The target is a ChsH2 rubredoxin-like zinc ribbon domain-containing protein from Nitrosopumilaceae. Its site is built mostly of strands, including the stretch from the fiftieth residue onward, with a few loop residues alongside. The binder is an 89-residue minibinder. Nothing here is measured in a lab: every structure is modelled, and every effect is judged from the predicted interface.

Target sequence: MNFESELKKGIFMISECTHCNETVWPPSEYCNRCFKEVSWGKSPSEGKIMEFSRQNKNYFCLVEIKKGVRIIGSISSGTPNIGQNIRLDRCGIKDGNYFFEMSLI

Starting binder: GFKVKLSGSGDKFSFLVAQYEDEDDENPQVFKFSSEKNVQELIDFAKMFLQQLGNLLSDDLKKAIEEAIKILEEEYLDSDEVEIIPSKN

At the start, the binder's third strand lies along the target's Glu51 to Gln55. Its first helix covers the target's hydrophobic Phe60, Leu62 and Ile72 and reaches Lys94 to Phe100. Each mutant is made from, and compared with, the best design so far, called the baseline. Edits always refer to the binder.

The first mutant combines F33E, F45Y and L50M. Phe33 in the strand and Phe45 in the helix both rest on the target's Leu62 and Ile72, while Leu50 grazes its Asn97. In this variant, the predicted bond with the target is weaker than in the baseline. No reliable pose emerges. Adding a charge and a hydroxyl over a hydrophobic patch is a plausible cause, though the three edits cannot be separated.

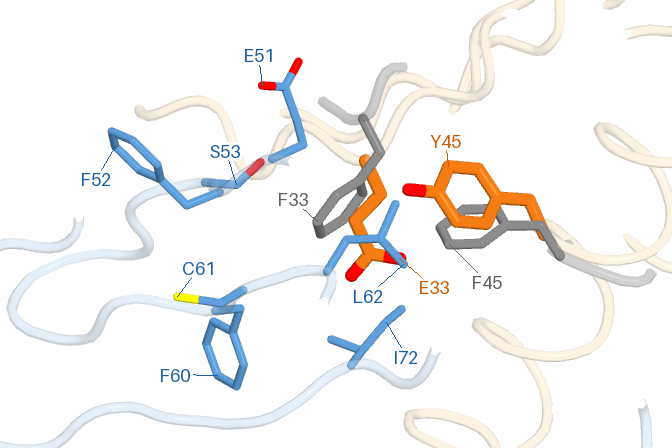
F33E and F45Y are overlaid on the baseline's pose near the target's Leu62 and Ile72, with old side chains gray, new ones orange and target residues blue. Throughout, dashed lines are the polar contacts of just the one model drawn; some don't hold up in repeat predictions, and the text doesn't count them.

M48Q changes a helix methionine that lies against the target's Trp25, Pro26 and Tyr98. Predicted binding resembles that of the baseline. Gln48 hydrogen-bonds to the backbone of the target's Arg70, and the binder's Ser35 loses its bond to that residue. Polar contact seems able to replace packing here.

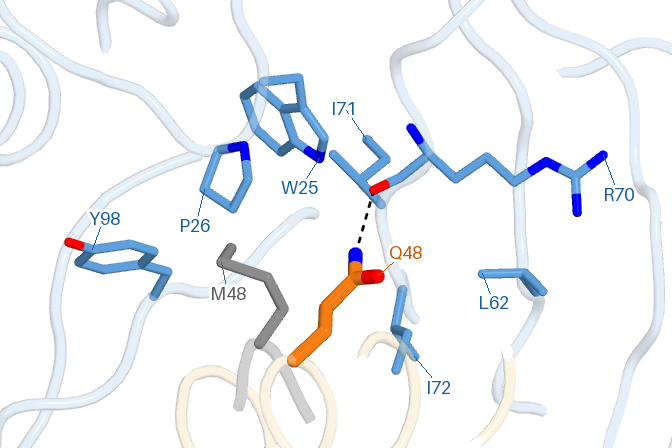
M48Q is shown with the target's Trp25, Pro26, Arg70 and Tyr98.

E36M replaces a loop glutamate that has no lasting contact with the target. When introduced, it greatly improves predicted binding, and this mutant becomes the baseline. Met36 makes no steady contact either, but its neighbours rearrange. The binder's Ser34 and Ser35 gain backbone hydrogen bonds to the target's Glu51, and Ser35 trades its side-chain bond to Arg70 for one to Glu51. Removing a negative charge may let the loop settle beside that acidic residue.

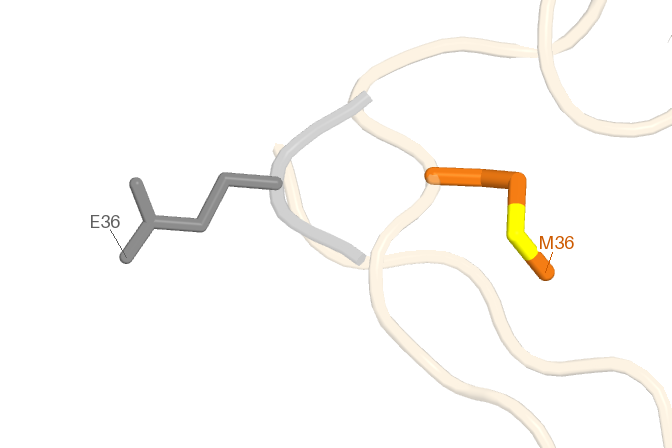
E36M is shown with the old binder overlaid on the new pose and no target residue near enough to draw.

L53E alters a helix leucine seated on the target's Phe60 and Ile72. The predicted result is a loss relative to the baseline. Glu53 only brushes the target's Ile72 and Asn97, and the binder's Gln51 loses its hydrogen bond to the target's Gly96. A carboxylate is costly to strip of water and probably cannot stand in for leucine on this greasy surface.

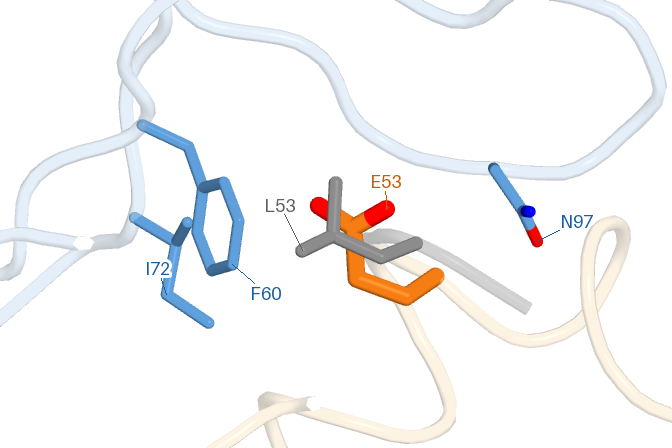
L53E is shown with the target's Phe60, Ile72 and Asn97.

Q29L, F31L and F33P come together. Gln29 skims the target's Gln55 and Asn56, Phe31 lies on its Gln55 and Phe60, and Phe33 now covers its Glu51, Ser53 and Leu62. Edited this way, the binder is expected to bind less strongly. The pose shifts: Leu29 meets the target's Gln55, Leu31 moves to its Glu51 through Ser53, and Pro33 keeps only Leu62. The backbone bonds from binder residues 30, 34 and 35 give way to others. Proline lacks an amide hydrogen and suits strands poorly, so it may contribute to the slip.

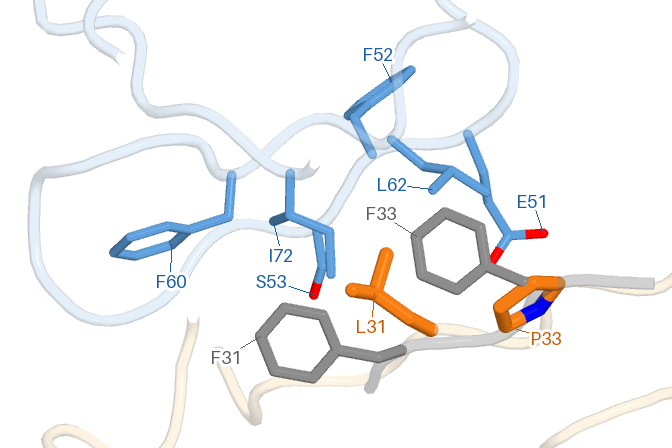
F31L and F33P are shown near the target's Glu51, Ser53, Phe60 and Leu62, with the old binder overlaid on the new pose.

The next mutant carries N27D, K32T and L61A. Of the old residues, only Lys32 steadily engages the target, through a backbone hydrogen bond to its Ser53. With these edits, predicted binding comes out about equal to the baseline. Thr32 keeps the bond, Asp27 grazes the target's Asn56, and Ala61 stays clear. A main-chain bond can survive a new side chain, especially a strand-friendly one like threonine.

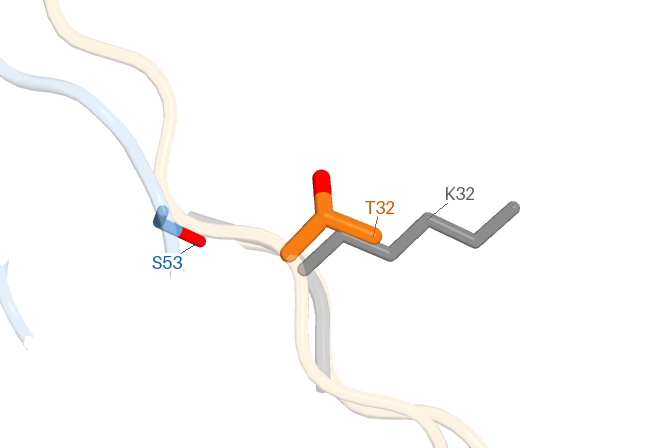
K32T is shown with the target's Ser53.

S9K changes a serine in the binder's first strand, which has no steady target contact. In this variant, the modelled bond is about as strong as in the baseline. Lys9 also stays off the interface, which probably explains the tolerance.

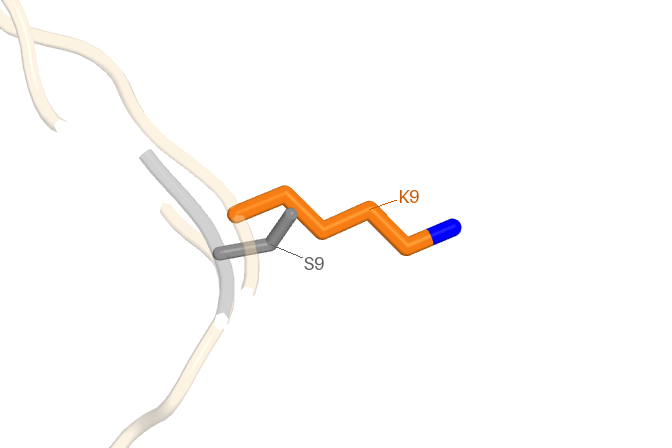
S9K is shown with no target residue near enough to draw.

F45E swaps the helix phenylalanine on the target's Leu62 and Ile72 for an acid. Predicted binding trails the baseline by a wide margin, and the model finds no dependable pose. This single edit suggests that position 45 needs a nonpolar face, consistent with the earlier mutant containing F45Y.

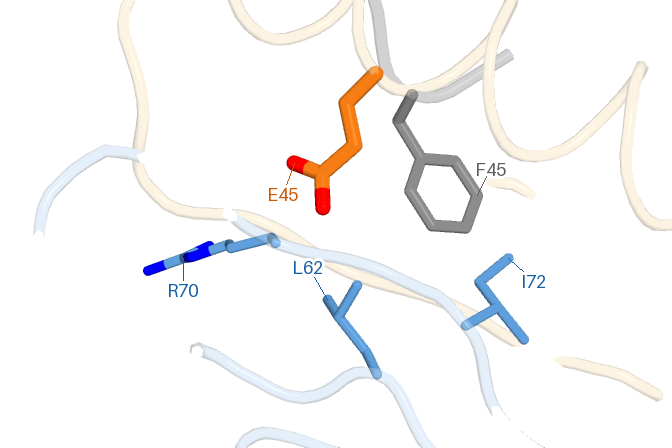
F45E is overlaid on the baseline's pose beside the target's Leu62, Arg70 and Ile72.

K32E reverses the charge of the residue whose backbone bonds to the target's Ser53. When introduced, it severely impairs predicted binding. Glu32 loses that bond and makes only glancing contact with the target's Glu51 and Ser53, while the binder's Asn55 loses its bond to the target's Asn97. Since threonine was tolerated, the trouble is probably the added negative charge near the target's Glu51 rather than the missing lysine.

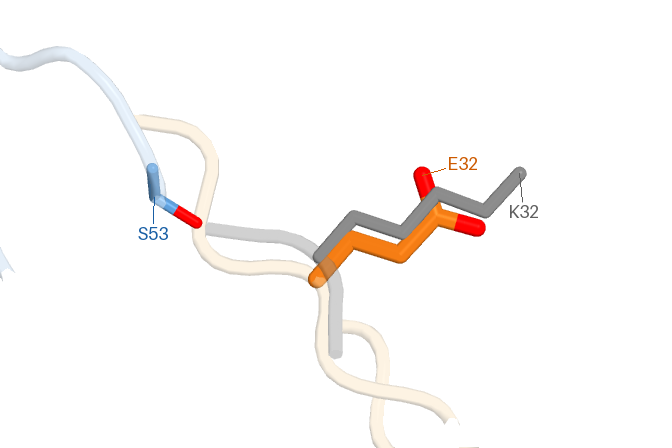
K32E is shown with the target's Ser53.

V30T, K32L and N55L are made at once. The backbones of Val30 and Lys32 bond to the target's Gln55 and Ser53, and Asn55 bonds to and rests on its Asn97. The computed result is parity with the baseline. Both backbone bonds persist, and Leu55 lies against the target's Asp95 and Asn97. Packing may compensate for the lost hydrogen bond, and position 32 again manages without a positive charge.

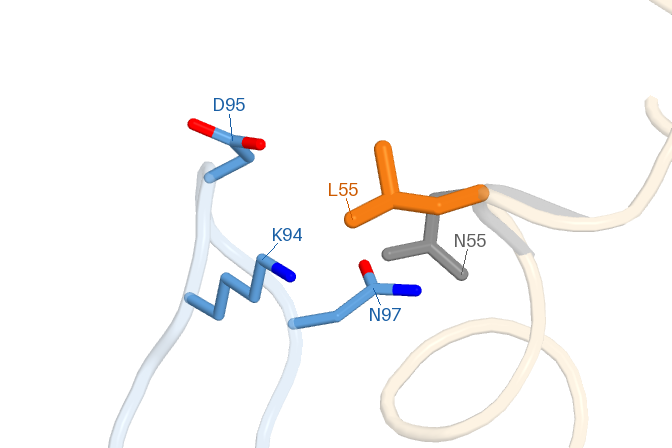
N55L is shown with the target's Lys94, Asp95 and Asn97.

Another mutant joins F33L, F49S and Q51L. Phe33 covers the target's Glu51, Ser53 and Leu62, and Phe49 touches its Ile72. Gln51 bonds to the backbones of the target's Gly96 and Tyr98 and leans on Tyr98. So edited, the binder is predicted to bind far less strongly. Leu33 retains only Leu62, Ser49 loses contact, and Leu51 keeps Tyr98 but cannot bond to Gly96. The binder's Val30 and Ser35 lose hydrogen bonds too. Thinner hydrophobic cover and lost polar links probably add up.

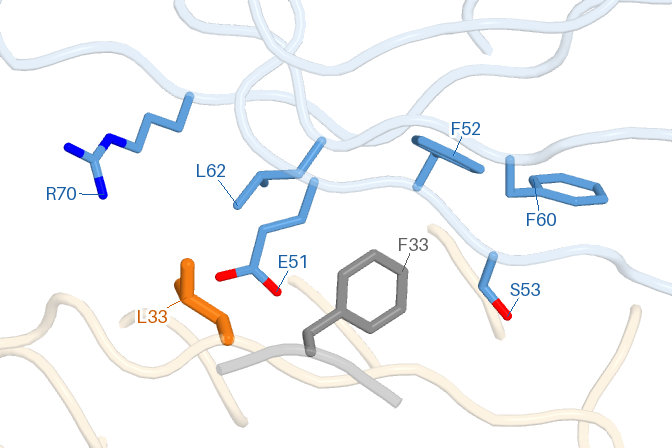
F33L is shown with the target's Glu51, Ser53, Phe60 and Leu62.

N27D now appears alone, at a loop position with no steady target contact. Predicted binding comes out about level with the baseline. Asp27 forms no lasting contact either, so an added acid seems harmless here.

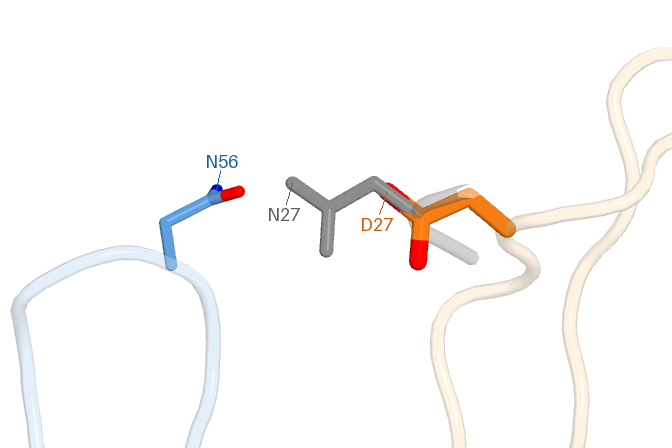
N27D is shown with the target's Asn56.

V30T, F33L and Q51L revisit the backbone link to the target's Gln55, the ring over its Leu62, and the glutamine bonded to its Gly96. In this variant, the predicted bond is weaker than in the baseline. Thr30 keeps its link, Leu33 moves to the target's Glu51 and Phe60, and Leu51 again lacks the Gly96 bond. The binder's Met48 and Leu53 lose packing, and a new salt bridge from its Glu41 to the target's Arg70 does not make up the difference. The loss is smaller than when F49S accompanied the two leucines, hinting that Phe49 matters.

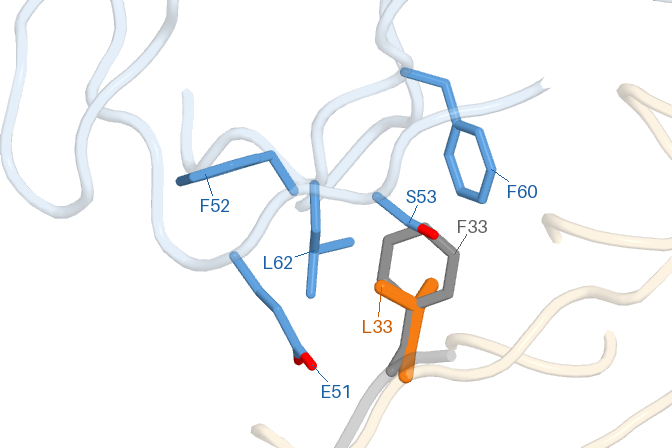
F33L is shown with the target's Glu51, Phe52, Phe60 and Leu62.

K12R exchanges one basic residue for another in the binder's second strand, where Lys12 has no steady target contact. Predicted binding resembles that of the baseline. Arg12 keeps the charge and likewise stays off the target, so little change is unsurprising.

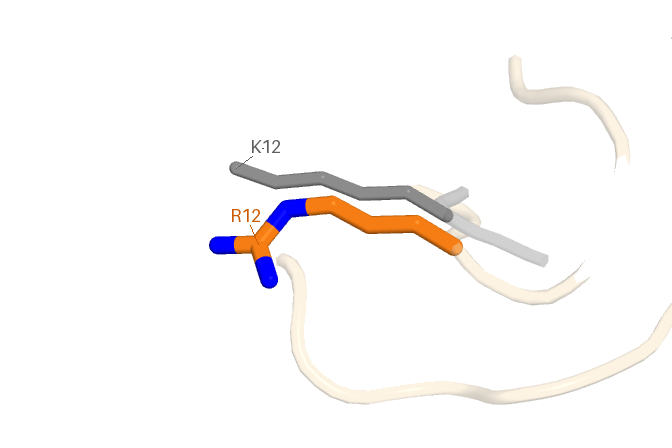
K12R is shown with no target residue near enough to draw.

K32R, L50I and Q52W form the next mutant. Lys32 bonds through its backbone to the target's Ser53, and Leu50 brushes its Asn97. Gln52 hydrogen-bonds to the backbone of the target's Ile72 and nestles against Ile72 and Phe100. Together the edits sharply impair predicted binding. Arg32 keeps its bond, Ile50 gains a backbone bond to Asn97, and Trp52 spreads across the target's Trp25, Arg70 to Ile72, Tyr98 and Phe100. Yet the Ile72 hydrogen bond goes, as do the binder's Phe49 packing and Asn55 bond. The bulky ring may crowd the helix, so touching more need not mean fitting better.

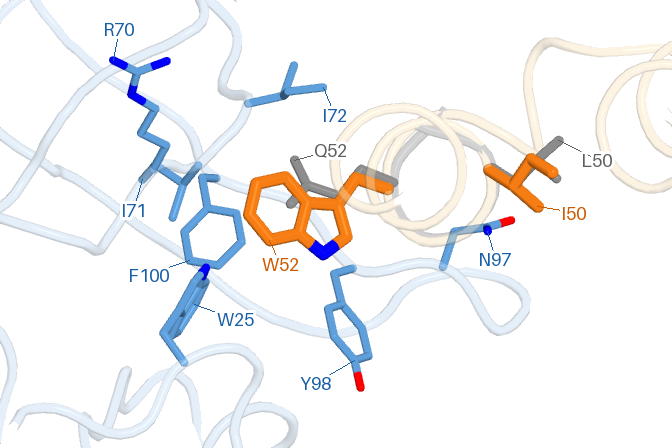
Q52W and L50I are shown with the target's Trp25, Ile72, Asn97, Tyr98 and Phe100.

Q29D, V30A and P86L follow. Gln29 skims the target's Gln55 and Asn56, Val30 has a backbone bond to its Gln55, and Pro86 makes no steady contact. The predicted result is a gain over the baseline, and all three edits are carried forward. Asp29 rests on the target's Gln55 and hydrogen-bonds to the backbone of its Asn56. Ala30 gives up its bond and touches only lightly, and Leu86 stays clear. Aspartate is good at accepting bonds from backbone amides and may anchor this loop, but no mutant isolates it.

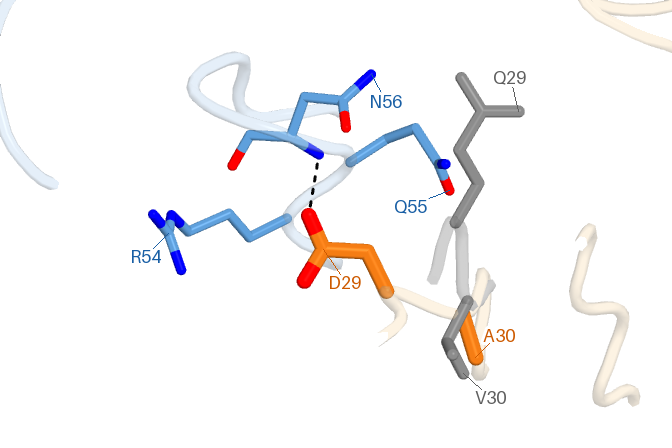
V30A and Q29D are shown with the target's Arg54, Gln55 and Asn56.

D29Q, Q51Y and Q52F replace three residues that hydrogen-bond to the target's backbone, at Asn56, Gly96 and Ile72 respectively. With these edits, the binder is expected to bind much less strongly. All three bonds vanish. Gln29 still touches the target's Gln55, Tyr51 keeps Tyr98 and adds a backbone bond to Asn97, and Phe52 lies on Ile71, Ile72, Tyr98 and Phe100. Aromatic packing seems a poor exchange for those bonds, although the reversal at 29 may share responsibility.

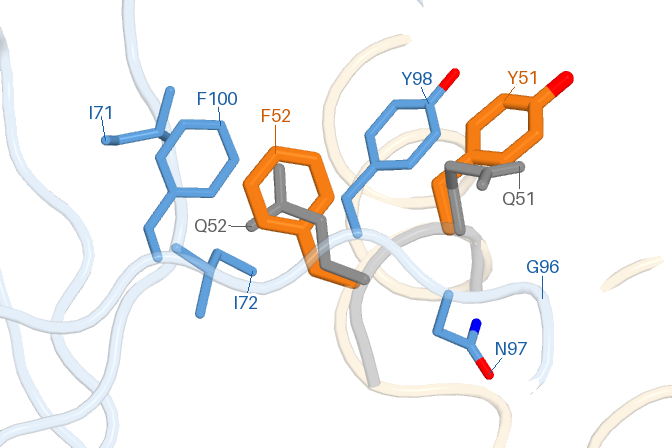
Q52F and Q51Y are shown with the target's Ile72, Gly96, Tyr98 and Phe100.

F31V shrinks the strand residue that spans the target's Gln55 and Phe60. Predicted binding comes out weaker than for the baseline. Val31 keeps Gln55 but no longer reaches Phe60, suggesting that the ring's reach is what counts.

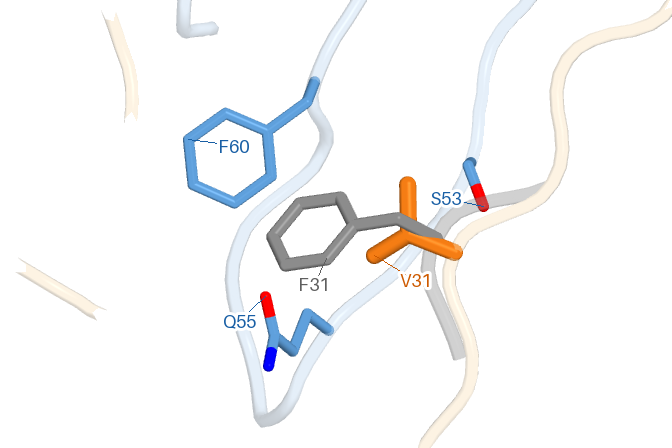
F31V is shown with the target's Ser53, Gln55 and Phe60.

D24E, Q51R and Q52S change a loop aspartate without steady contact and the two glutamines bonded to the target's Gly96 and Ile72. In this variant, the modelled bond is about as strong as in the baseline. Glu24 stays clear, while Arg51 preserves the Gly96 and Tyr98 contacts and adds a salt bridge to the target's Glu4. Ser52 leaves Ile72 and Phe100 but forms a backbone bond to the target's Asn97. The Ile72 bond is thus dispensable in this combination, perhaps because serine avoids crowding and arginine compensates.

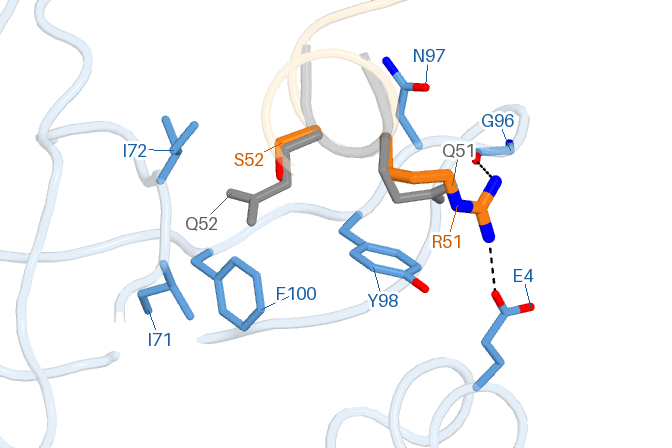
Q51R and Q52S are shown with the target's Glu4, Ile72, Gly96, Asn97 and Tyr98.

The best design overall carries Q29D, V30A, E36M and P86L. It is predicted to bind far better than the starting binder, and its interface is modelled with confidence.

Final binder: GFKVKLSGSGDKFSFLVAQYEDEDDENPDAFKFSSMKNVQELIDFAKMFLQQLGNLLSDDLKKAIEEAIKILEEEYLDSDEVEIILSKN

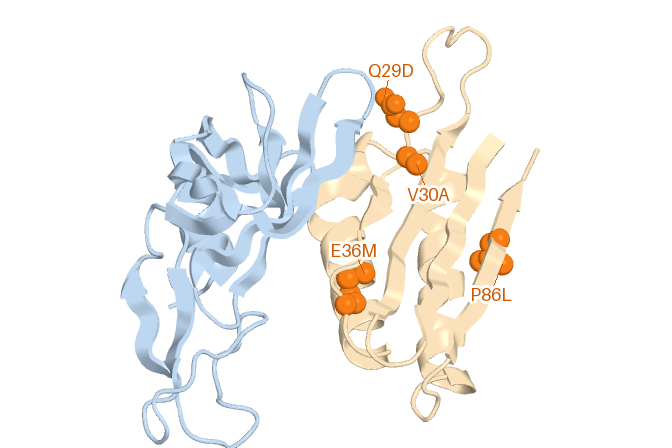
The final complex is shown with the target pale blue, the binder pale orange and the side chains that differ from the start as orange spheres.

For this target, the predictions favor a binder that covers the Phe60, Leu62 and Ile72 patch with large nonpolar side chains. The clearest evidence is for the binder's Phe31, Phe45 and Leu53, with support for Phe33 and Phe49 from combined edits. Beside that patch, they favor backbone pairing with the target's Glu51 and Ser53, an uncharged residue such as methionine at binder position 36, and possibly aspartate at 29 to reach the target's Asn56.

On the binder's helix, they favor glutamine or arginine at 51 to bond to the target's Gly96, and a small or medium polar residue at 52, while 48 and 55 accept either polar or nonpolar side chains. The things to avoid are acids on the hydrophobic patch or at 32 and 36, smaller replacements for the interface phenylalanines and, less certainly, proline in the pairing strand and aromatic rings at 51 and 52.